An exposed β-strand poses a mixed chemical problem: its backbone needs hydrogen-bond partners, while its side chains set greasy and polar groups close together. The site studied here, on a fibronectin type-III domain of mouse receptor-type tyrosine-protein phosphatase F, comprised such a strand and nearby loops. All structures and outcomes were computed, with predicted interface quality standing in for experiment.

Target sequence: FPQNLRVTGLTTSTTELTWDPPVLAERNGHITNYTVVYRDINSQLELQNVTNDTHLTLLGLKPDTTYDIKVRAHTSKGAGPLSPSIQSRTMPV

Starting minibinder: GSRITINVYGGSEDLANNPEIFRALIDALEDVPDVILDRNERERDDGILYIKAPPRLRRLFRRIRRALRKLGFEAEIEEEDGEVVLKVRRR

Predicted structure:
């Protein structure tokens, strides 16, 4: 799974994320993209963002709200395992 | 149940990265079970942000269109190849 998932910036409505690719032993082919999966911890709505990069800014987040965030890599052979979750709380208005 | 995917792509940088647009979209989706909002960095040259989903979400898309218009955007719904498409641009 992707390594070192971390928050690099926050606003009331956004969260900037960065991570590293999976360790070499976990790569089952060429990495084509990543999927970031996130959810307000009090909601059942799961959101996904796809990117070719190892960073992404989540948009439209609720202020003063804690999100559970994970990331997985995709290869030509399919989706890899999800990273461990991190939690991050957006700024209050 | 099977998951519905809503695809978001295109737009100028200020549309594609606009937190108000995504807040309105996510607010409309909070009560819809089994939905995935899939944002892709696919480029389009026309400055139009595209939001595409299966047609069963047409009524939901009308609500989103209304919300976006209140925010000052141009927003129109079209049907393409068996899907509904919400097209968003600056006025």
């Amino acid at each position: 799974f992707p390594q070192n998932l971390r928050v690099t910036g926050l606003t009331t409505s956004t969260t900037e994320l960065t991570w590293d690719p999976p360790v070499l032993a976990e790569r089952n082919g060429h990495i084509t993209n990543y999927t970031v999966v996130y959810r307000d911890i009090n909601s059942q709505l799961e959101l996904q963002n796809v990117t070719n990069d190892t960073h992404l800014t989540l948009l439209g987040l609720k202020p003063d709200t804690t999100y559970d965030i994970k990331v997985r890599a995709h290869t030509s052979k399919g989706a890899g395992p999800l990273s461990p979750s991190i939690q991050s709380r957006t700024m209050p208005v | 149940g099977s998951r519905i995917t809503i695809n978001v792509y295109g737009g100028s940088e200020d549309l594609a990265n606009n937190p108000e647009i995504f807040r309105a979209l996510i607010d409309a989706l909070e009560d819809v079970p089994d939905v995935i909002l899939d944002r892709n960095e696919r480029e389009r040259d026309d400055g139009i942000l595209y939001i595409k989903a299966p047609p069963r979400l047409r009524r939901l898309f009308r609500r989103i269109r209304r919300a976006l218009r209140k925010l000052g955007f141009e927003a129109e719904i079209e049907e393409e190849d068996g899907e509904v498409v919400l097209k968003v641009r600056r006025r």

Initially, the binder's second strand lay against target Leu47 to Asn49, and its second helix covered target Leu47, Leu59, Gly60 and Lys62. Each design was compared with the template, the best design up to that point.

## Strand positions 35 and 38

With binder Val35 to Leu and Asp38 to Leu, predicted affinity rose. Leu35, like valine, only grazed target Leu45 and Glu46, but Leu38 rested against target Gln48, which aspartate had scarcely reached. Binder Leu37 and Arg39 gained backbone hydrogen bonds to target Glu46 and Gln48. Leucine favors strands more than aspartate does, which may have helped the pairing. This design became the template.

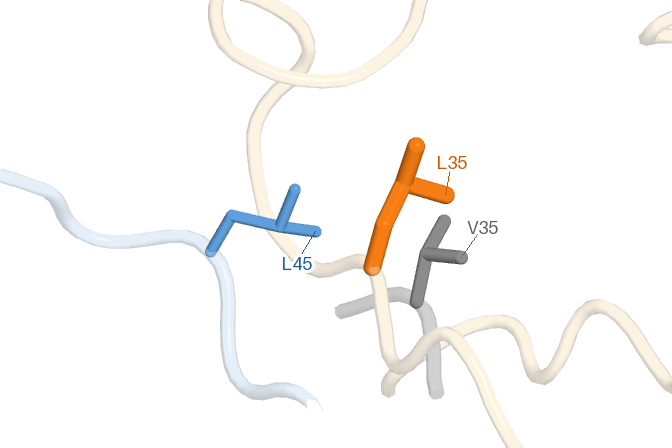
Val35 to Leu beside target Leu45, with the old side chain gray, the new one orange and target residues blue. In every panel, a dashed line is a polar contact in that particular model; the text goes by what most predictions agree on, which may be fewer bonds.

## Positions 30 and 39

Binder Glu30 to Thr and Arg39 to Asn came out far behind in the prediction, with no reliable binding arrangement. Glu30 had formed a salt bridge with target Lys62, which threonine cannot replace. Arg39 had paired its backbone with target Gln48 and Val50, and asparagine is a poorer strand former. Either edit could have been responsible.

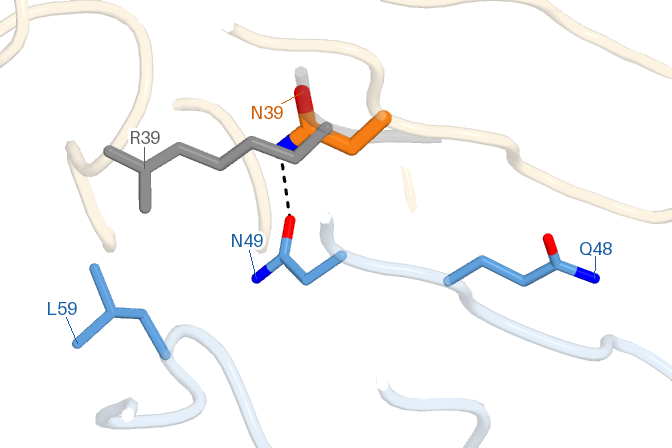
Arg39 to Asn near target Gln48, Asn49 and Leu59.

## The end of the strand

Predicted affinity fell with binder Asn40 to Thr and Glu41 to Tyr. Position 40 still just brushed target Val50. Glu41 had hydrogen-bonded to target Val50, Thr51 and Asn52, whereas tyrosine found no lasting partner. Farther away, the salt bridge from binder Arg3 to target Glu46 also disappeared.

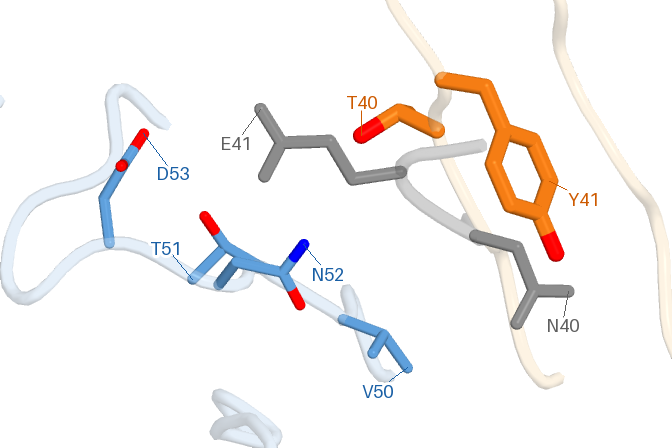
Asn40 to Thr and Glu41 to Tyr near target Val50, Thr51, Asn52 and Asp53.

## Positions 3 and 17

Binder Arg3 to Asn and Asn17 to Leu sent predicted affinity sharply down, leaving the complex poorly defined. Asn17, in the first helix, had hardly touched target Leu59. Removing the positive charge that Arg3 offered target Glu46 was a plausible cause, though it was not tested alone.

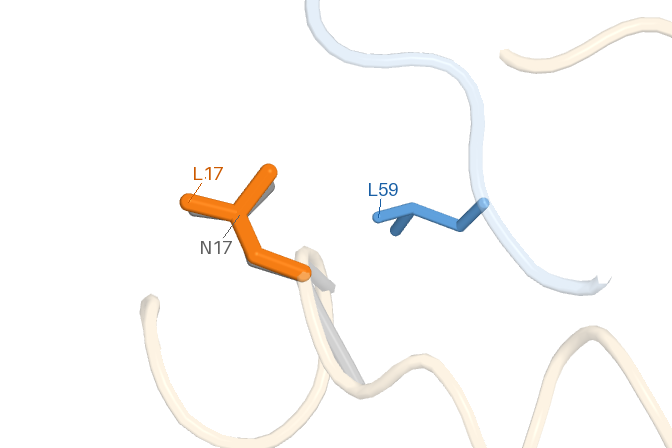
Asn17 to Leu beside target Leu59.

## Positions 23 and 40

Binder Arg23 to Tyr and Asn40 to Asp came out far ahead in the prediction. Tyrosine kept arginine's packing on target Gly60 and its hydrogen bond to the target Leu61 backbone, while removing a positive charge beside target Lys62, possibly easing repulsion. Asp40 stayed marginal to target Val50, but binder Leu38 now packed there. Both edits entered the template.

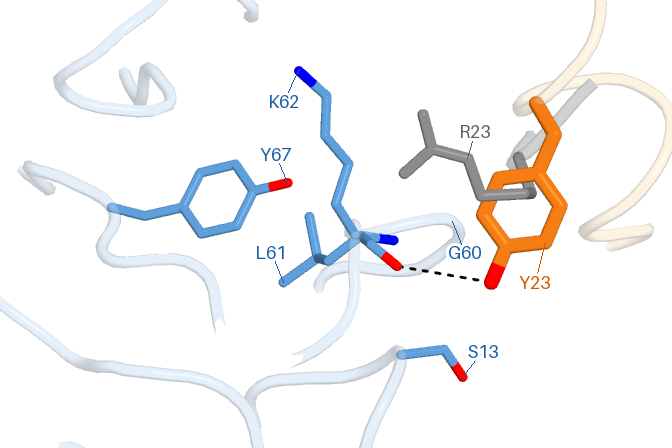
Arg23 to Tyr near target Gly60, Leu61 and Lys62.

## Positions 23 and 36

A large fall in predicted affinity followed binder Tyr23 to Arg and Ile36 to Thr. Arginine still lay on target Gly60 but lacked the bond to target Leu61. Threonine kept contact with target Gln48 and traded packing on target Glu46 for a hydrogen bond, while binder Arg3 lost its salt bridge there. The restored charge and the smaller hydrophobic surface may both have been costly.

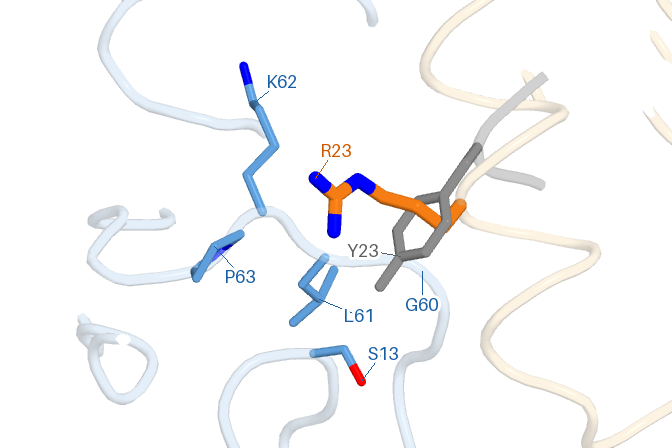
Tyr23 to Arg near target Gly60, Leu61 and Lys62.

## Positions 35 and 40

Binder Leu35 to Lys and Asp40 to Glu finished far behind in the prediction, which could not place the binder with confidence. Both original residues had touched the target only lightly, so contacts explained little. A charge at position 35 may have disturbed the binder's own fold.

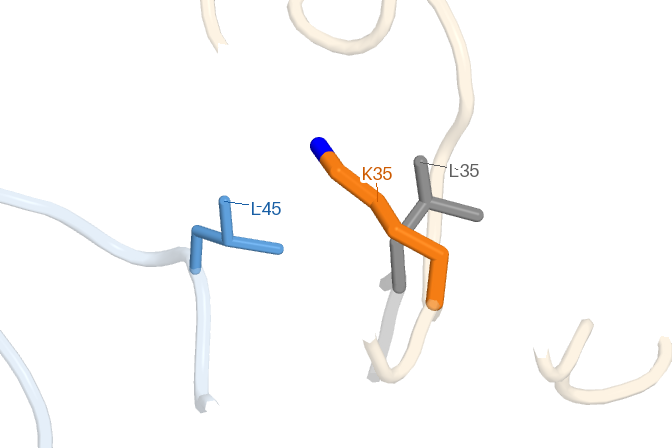
Leu35 to Lys beside target Leu45.

## Positions 30 and 35

With binder Glu30 to Asp and Leu35 to Ile, predicted affinity fell. Isoleucine gained packing against target Leu45, but aspartate lost both the salt bridge to target Lys62 and a backbone hydrogen bond to target Gln44. Being one methylene shorter, it apparently had the charge without the reach.

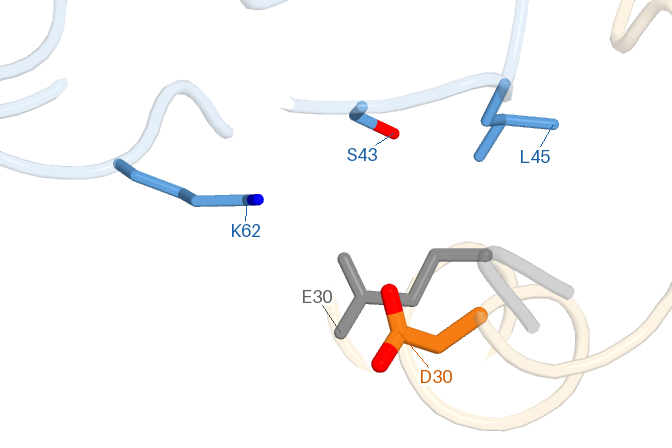
Glu30 to Asp near target Ser43, Leu45 and Lys62.

## Isoleucines 26 and 36

Binder Ile26 to Val and Ile36 to Pro lowered predicted affinity steeply, and no dependable complex emerged. Ile26 had covered target Leu45 and Leu47, and Ile36 had lain across target Glu46 and Gln48. Proline lacks an amide hydrogen and distorts strands, making it the likelier cause.

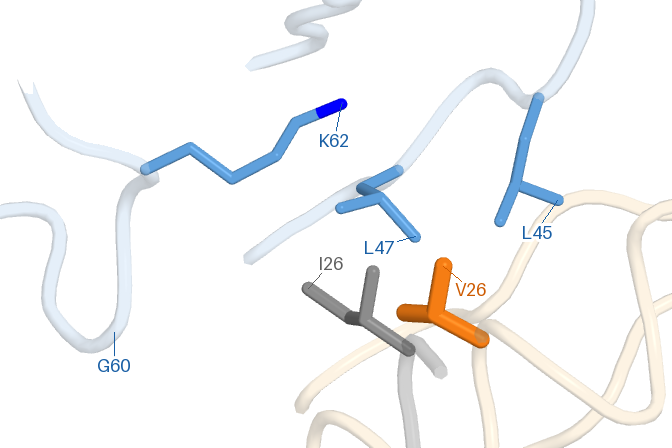
Ile26 to Val near target Leu45, Leu47, Gly60 and Lys62.

## Positions 35 and 42

The design with binder Leu35 to Asp and Arg42 to Gln came out far behind, without a settled predicted pose. From the loop after the strand, Arg42 had spread over target Asn33, Val50, Thr51 and Asn52. Glutamine may have been too short for that role, although position 35 had also been given a charge again.

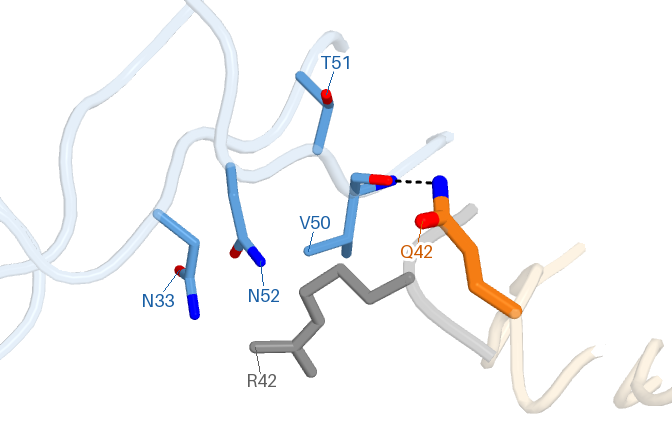
Arg42 to Gln near target Asn33, Val50, Thr51 and Asn52.

## Positions 22 and 41

Predicted affinity rose with binder Phe22 to Leu and Glu41 to His. Phenylalanine had held no stable contact in the template, while leucine settled on target Leu59 and Gly60, suggesting a better fit. Histidine gave up glutamate's contacts, but binder Asp40 now packed on target Val50 and binder Arg42 hydrogen-bonded to target Asn52. Glu41 was thus dispensable here, and this design became the template.

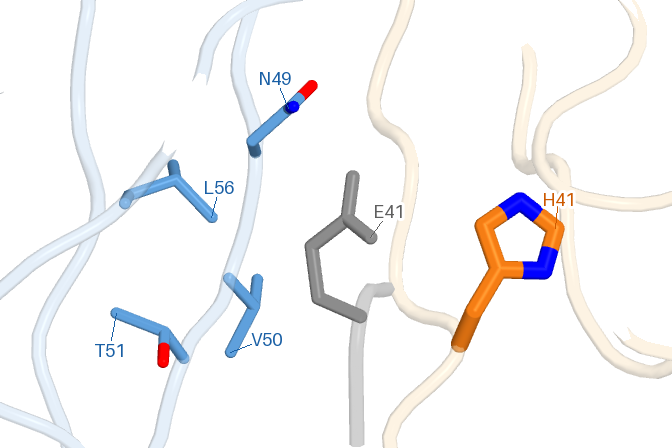
Glu41 to His near target Asn49, Val50, Thr51 and Leu56.

## Positions 29 and 36

Binder Leu29 to Val and Ile36 to Phe put the design far behind in the prediction, with its placement uncertain. Valine may have fallen short of target Leu45, which Leu29 had touched, and a phenyl ring may have fitted poorly over target Glu46 and Gln48. Keeping both positions hydrophobic was not enough.

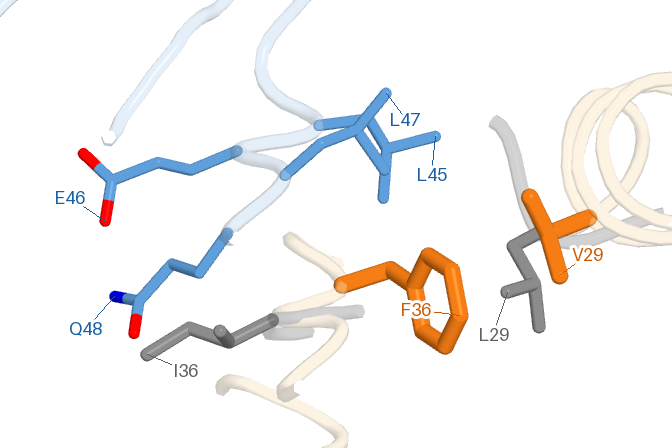
Leu29 to Val and Ile36 to Phe near target Leu45, Glu46, Leu47 and Gln48.

## Helix positions 23 and 26

Binder Tyr23 to Gln and Ile26 to Val left predicted affinity about level. Glutamine only skimmed target Gly60 and Leu61, and valine kept target Leu45 but lost Leu47. This tolerance suggested that avoiding arginine at 23 mattered more than having a ring, and pointed again to proline in the earlier Val26 design. The template was unchanged.

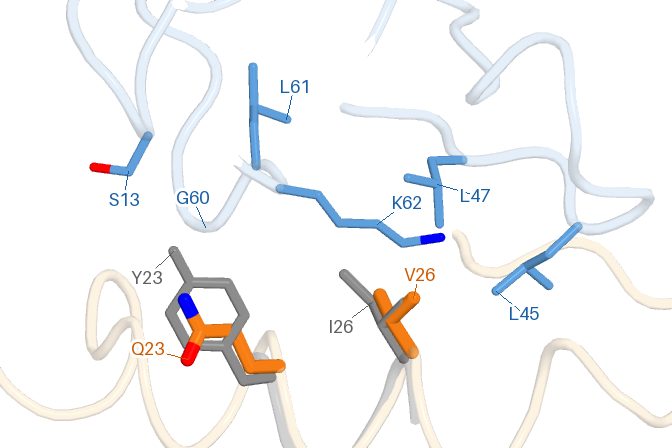
Tyr23 to Gln and Ile26 to Val near target Leu45, Leu47, Gly60 and Leu61.

## Positions 31 and 37

Predicted affinity fell greatly with binder Asp31 to Glu and Leu37 to Tyr. Position 31 remained peripheral to target Gln44, and tyrosine kept leucine's backbone bonds and packing on target Leu47. However, binder Arg39 and Arg42 lost hydrogen bonds to target Asn49 and Asn52, perhaps because the larger ring shifted the strand.

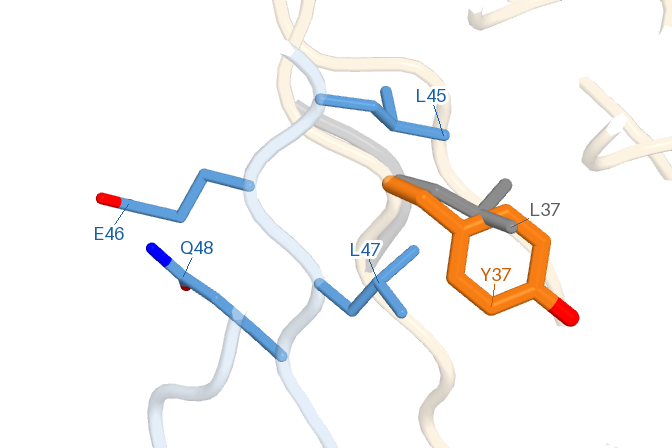
Leu37 to Tyr near target Leu45, Glu46, Leu47 and Gln48.

## Loop positions 33 and 42

Binder Pro33 to His and Arg42 to Thr came out far behind in the prediction. Histidine gained a hydrogen bond to target Gln44, but binder Glu30 lost its own. Threonine still touched target Val50 to Asn52, yet no longer reached target Asn33 or hydrogen-bonded to Asn52. Arginine's length probably mattered, as proline's rigidity may have.

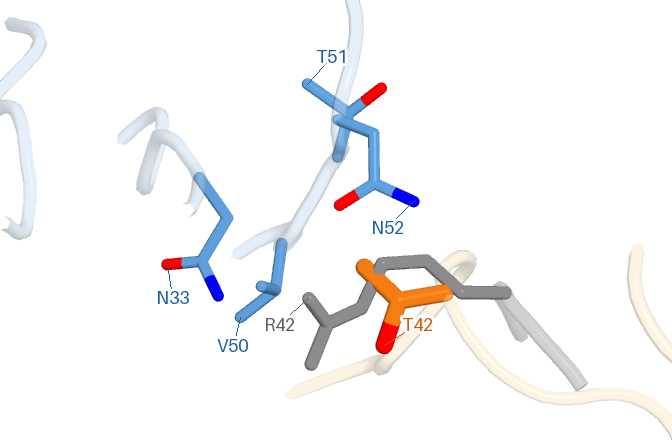
Arg42 to Thr near target Asn33, Val50, Thr51 and Asn52.

## Positions 3 and 40

Binder Arg3 to Met and Asp40 to Lys caused a steep drop in predicted affinity. Methionine could not replace the salt bridge to target Glu46, and lysine made less contact with target Val50 than aspartate had. Binder Ile36, Arg39 and Arg42 also lost contacts, suggesting a loosening along the strand.

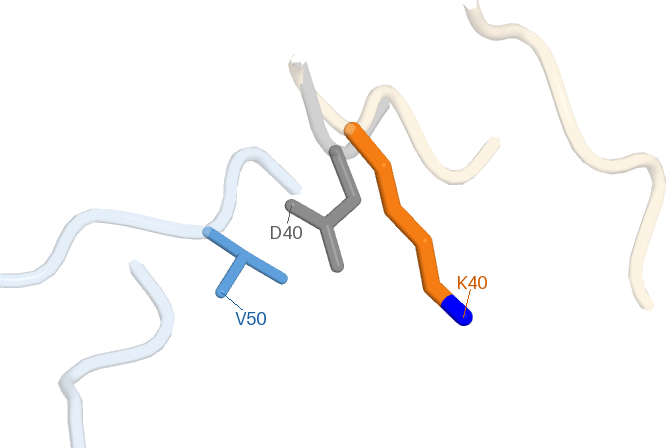
Asp40 to Lys beside target Val50.

## Positions 37 and 42

With binder Leu37 to Phe and Arg42 to Leu, predicted affinity fell heavily and the pose became unreliable. A ring may have crowded target Leu47, where Leu37 had packed, and leucine could not offer arginine's side-chain hydrogen bonding at the polar patch around target Asn52.

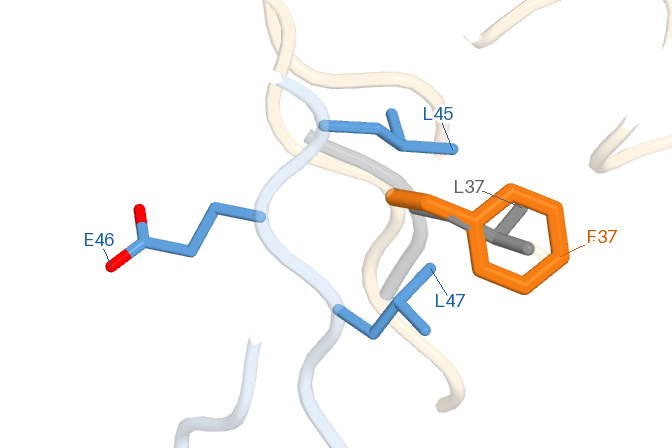
Leu37 to Phe near target Leu45, Glu46 and Leu47.

## Strand positions 35 and 37

Binder Leu35 to Lys and Leu37 to Tyr came out far behind, with no trustworthy predicted complex. Tyr37 had previously retained pairing with target Glu46 and Gln48, whereas every design with a charge at 35 lost its pose. Lysine was therefore the likelier reason for that loss.

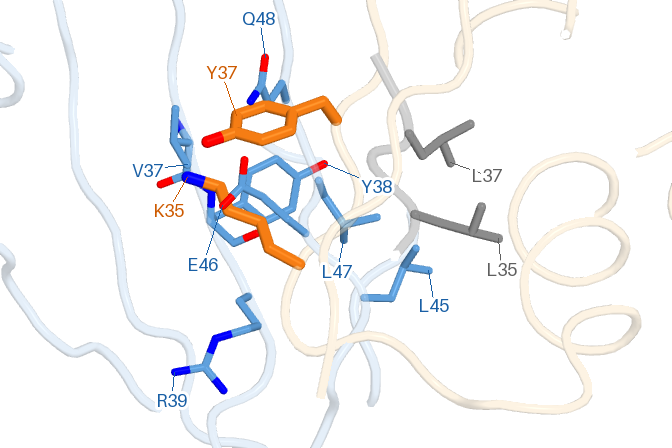
Leu35 to Lys and Leu37 to Tyr, laid onto the template's pose, near target Leu45 to Gln48.

## What the predictions favored

The best design was the template that gained Leu22 and His41, and it also carried Tyr23, Leu35, Leu38 and Asp40. Its interface was confidently modelled, and it came out far ahead of the start in the prediction.

Final minibinder: GSRITINVYGGSEDLANNPEILYALIDALEDVPDLILLRDHRERDDGILYIKAPPRLRRLFRRIRRALRKLGFEAEIEEEDGEVVLKVRRR

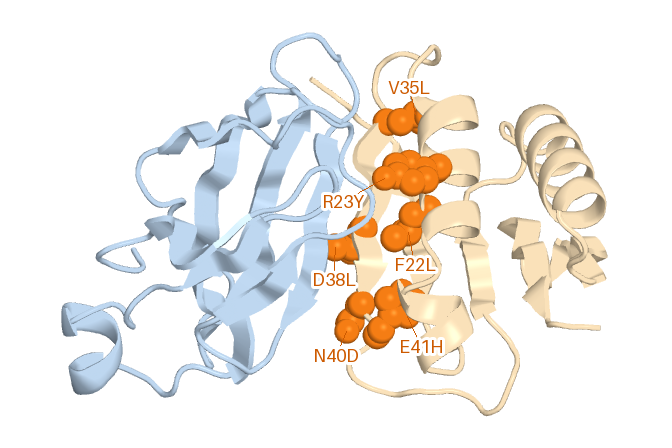
The final complex, with the target pale blue, the binder pale orange and side chains that differ from the start as orange spheres.

Because edits came in pairs, preferences at single positions remained inferences. The predictions favored a binder strand pairing through Leu37 and Arg39 with the backbone of target Glu46, Gln48 and Val50, supported by aliphatic side chains at binder positions 35 to 38. On the helix, they favored aliphatic residues at 22, 26 and 29 against target Leu45, Leu47 and Leu59, and a neutral residue at 23. Long charged side chains secured the margins: binder Arg3 at target Glu46, binder Glu30 at target Lys62, and binder Arg42 at target Asn33 and Asn52. The edits to avoid, on this computed evidence, were shortening or neutralizing those three, placing a charge at 35, and putting proline or threonine at 36 or an aromatic ring at 36 or 37.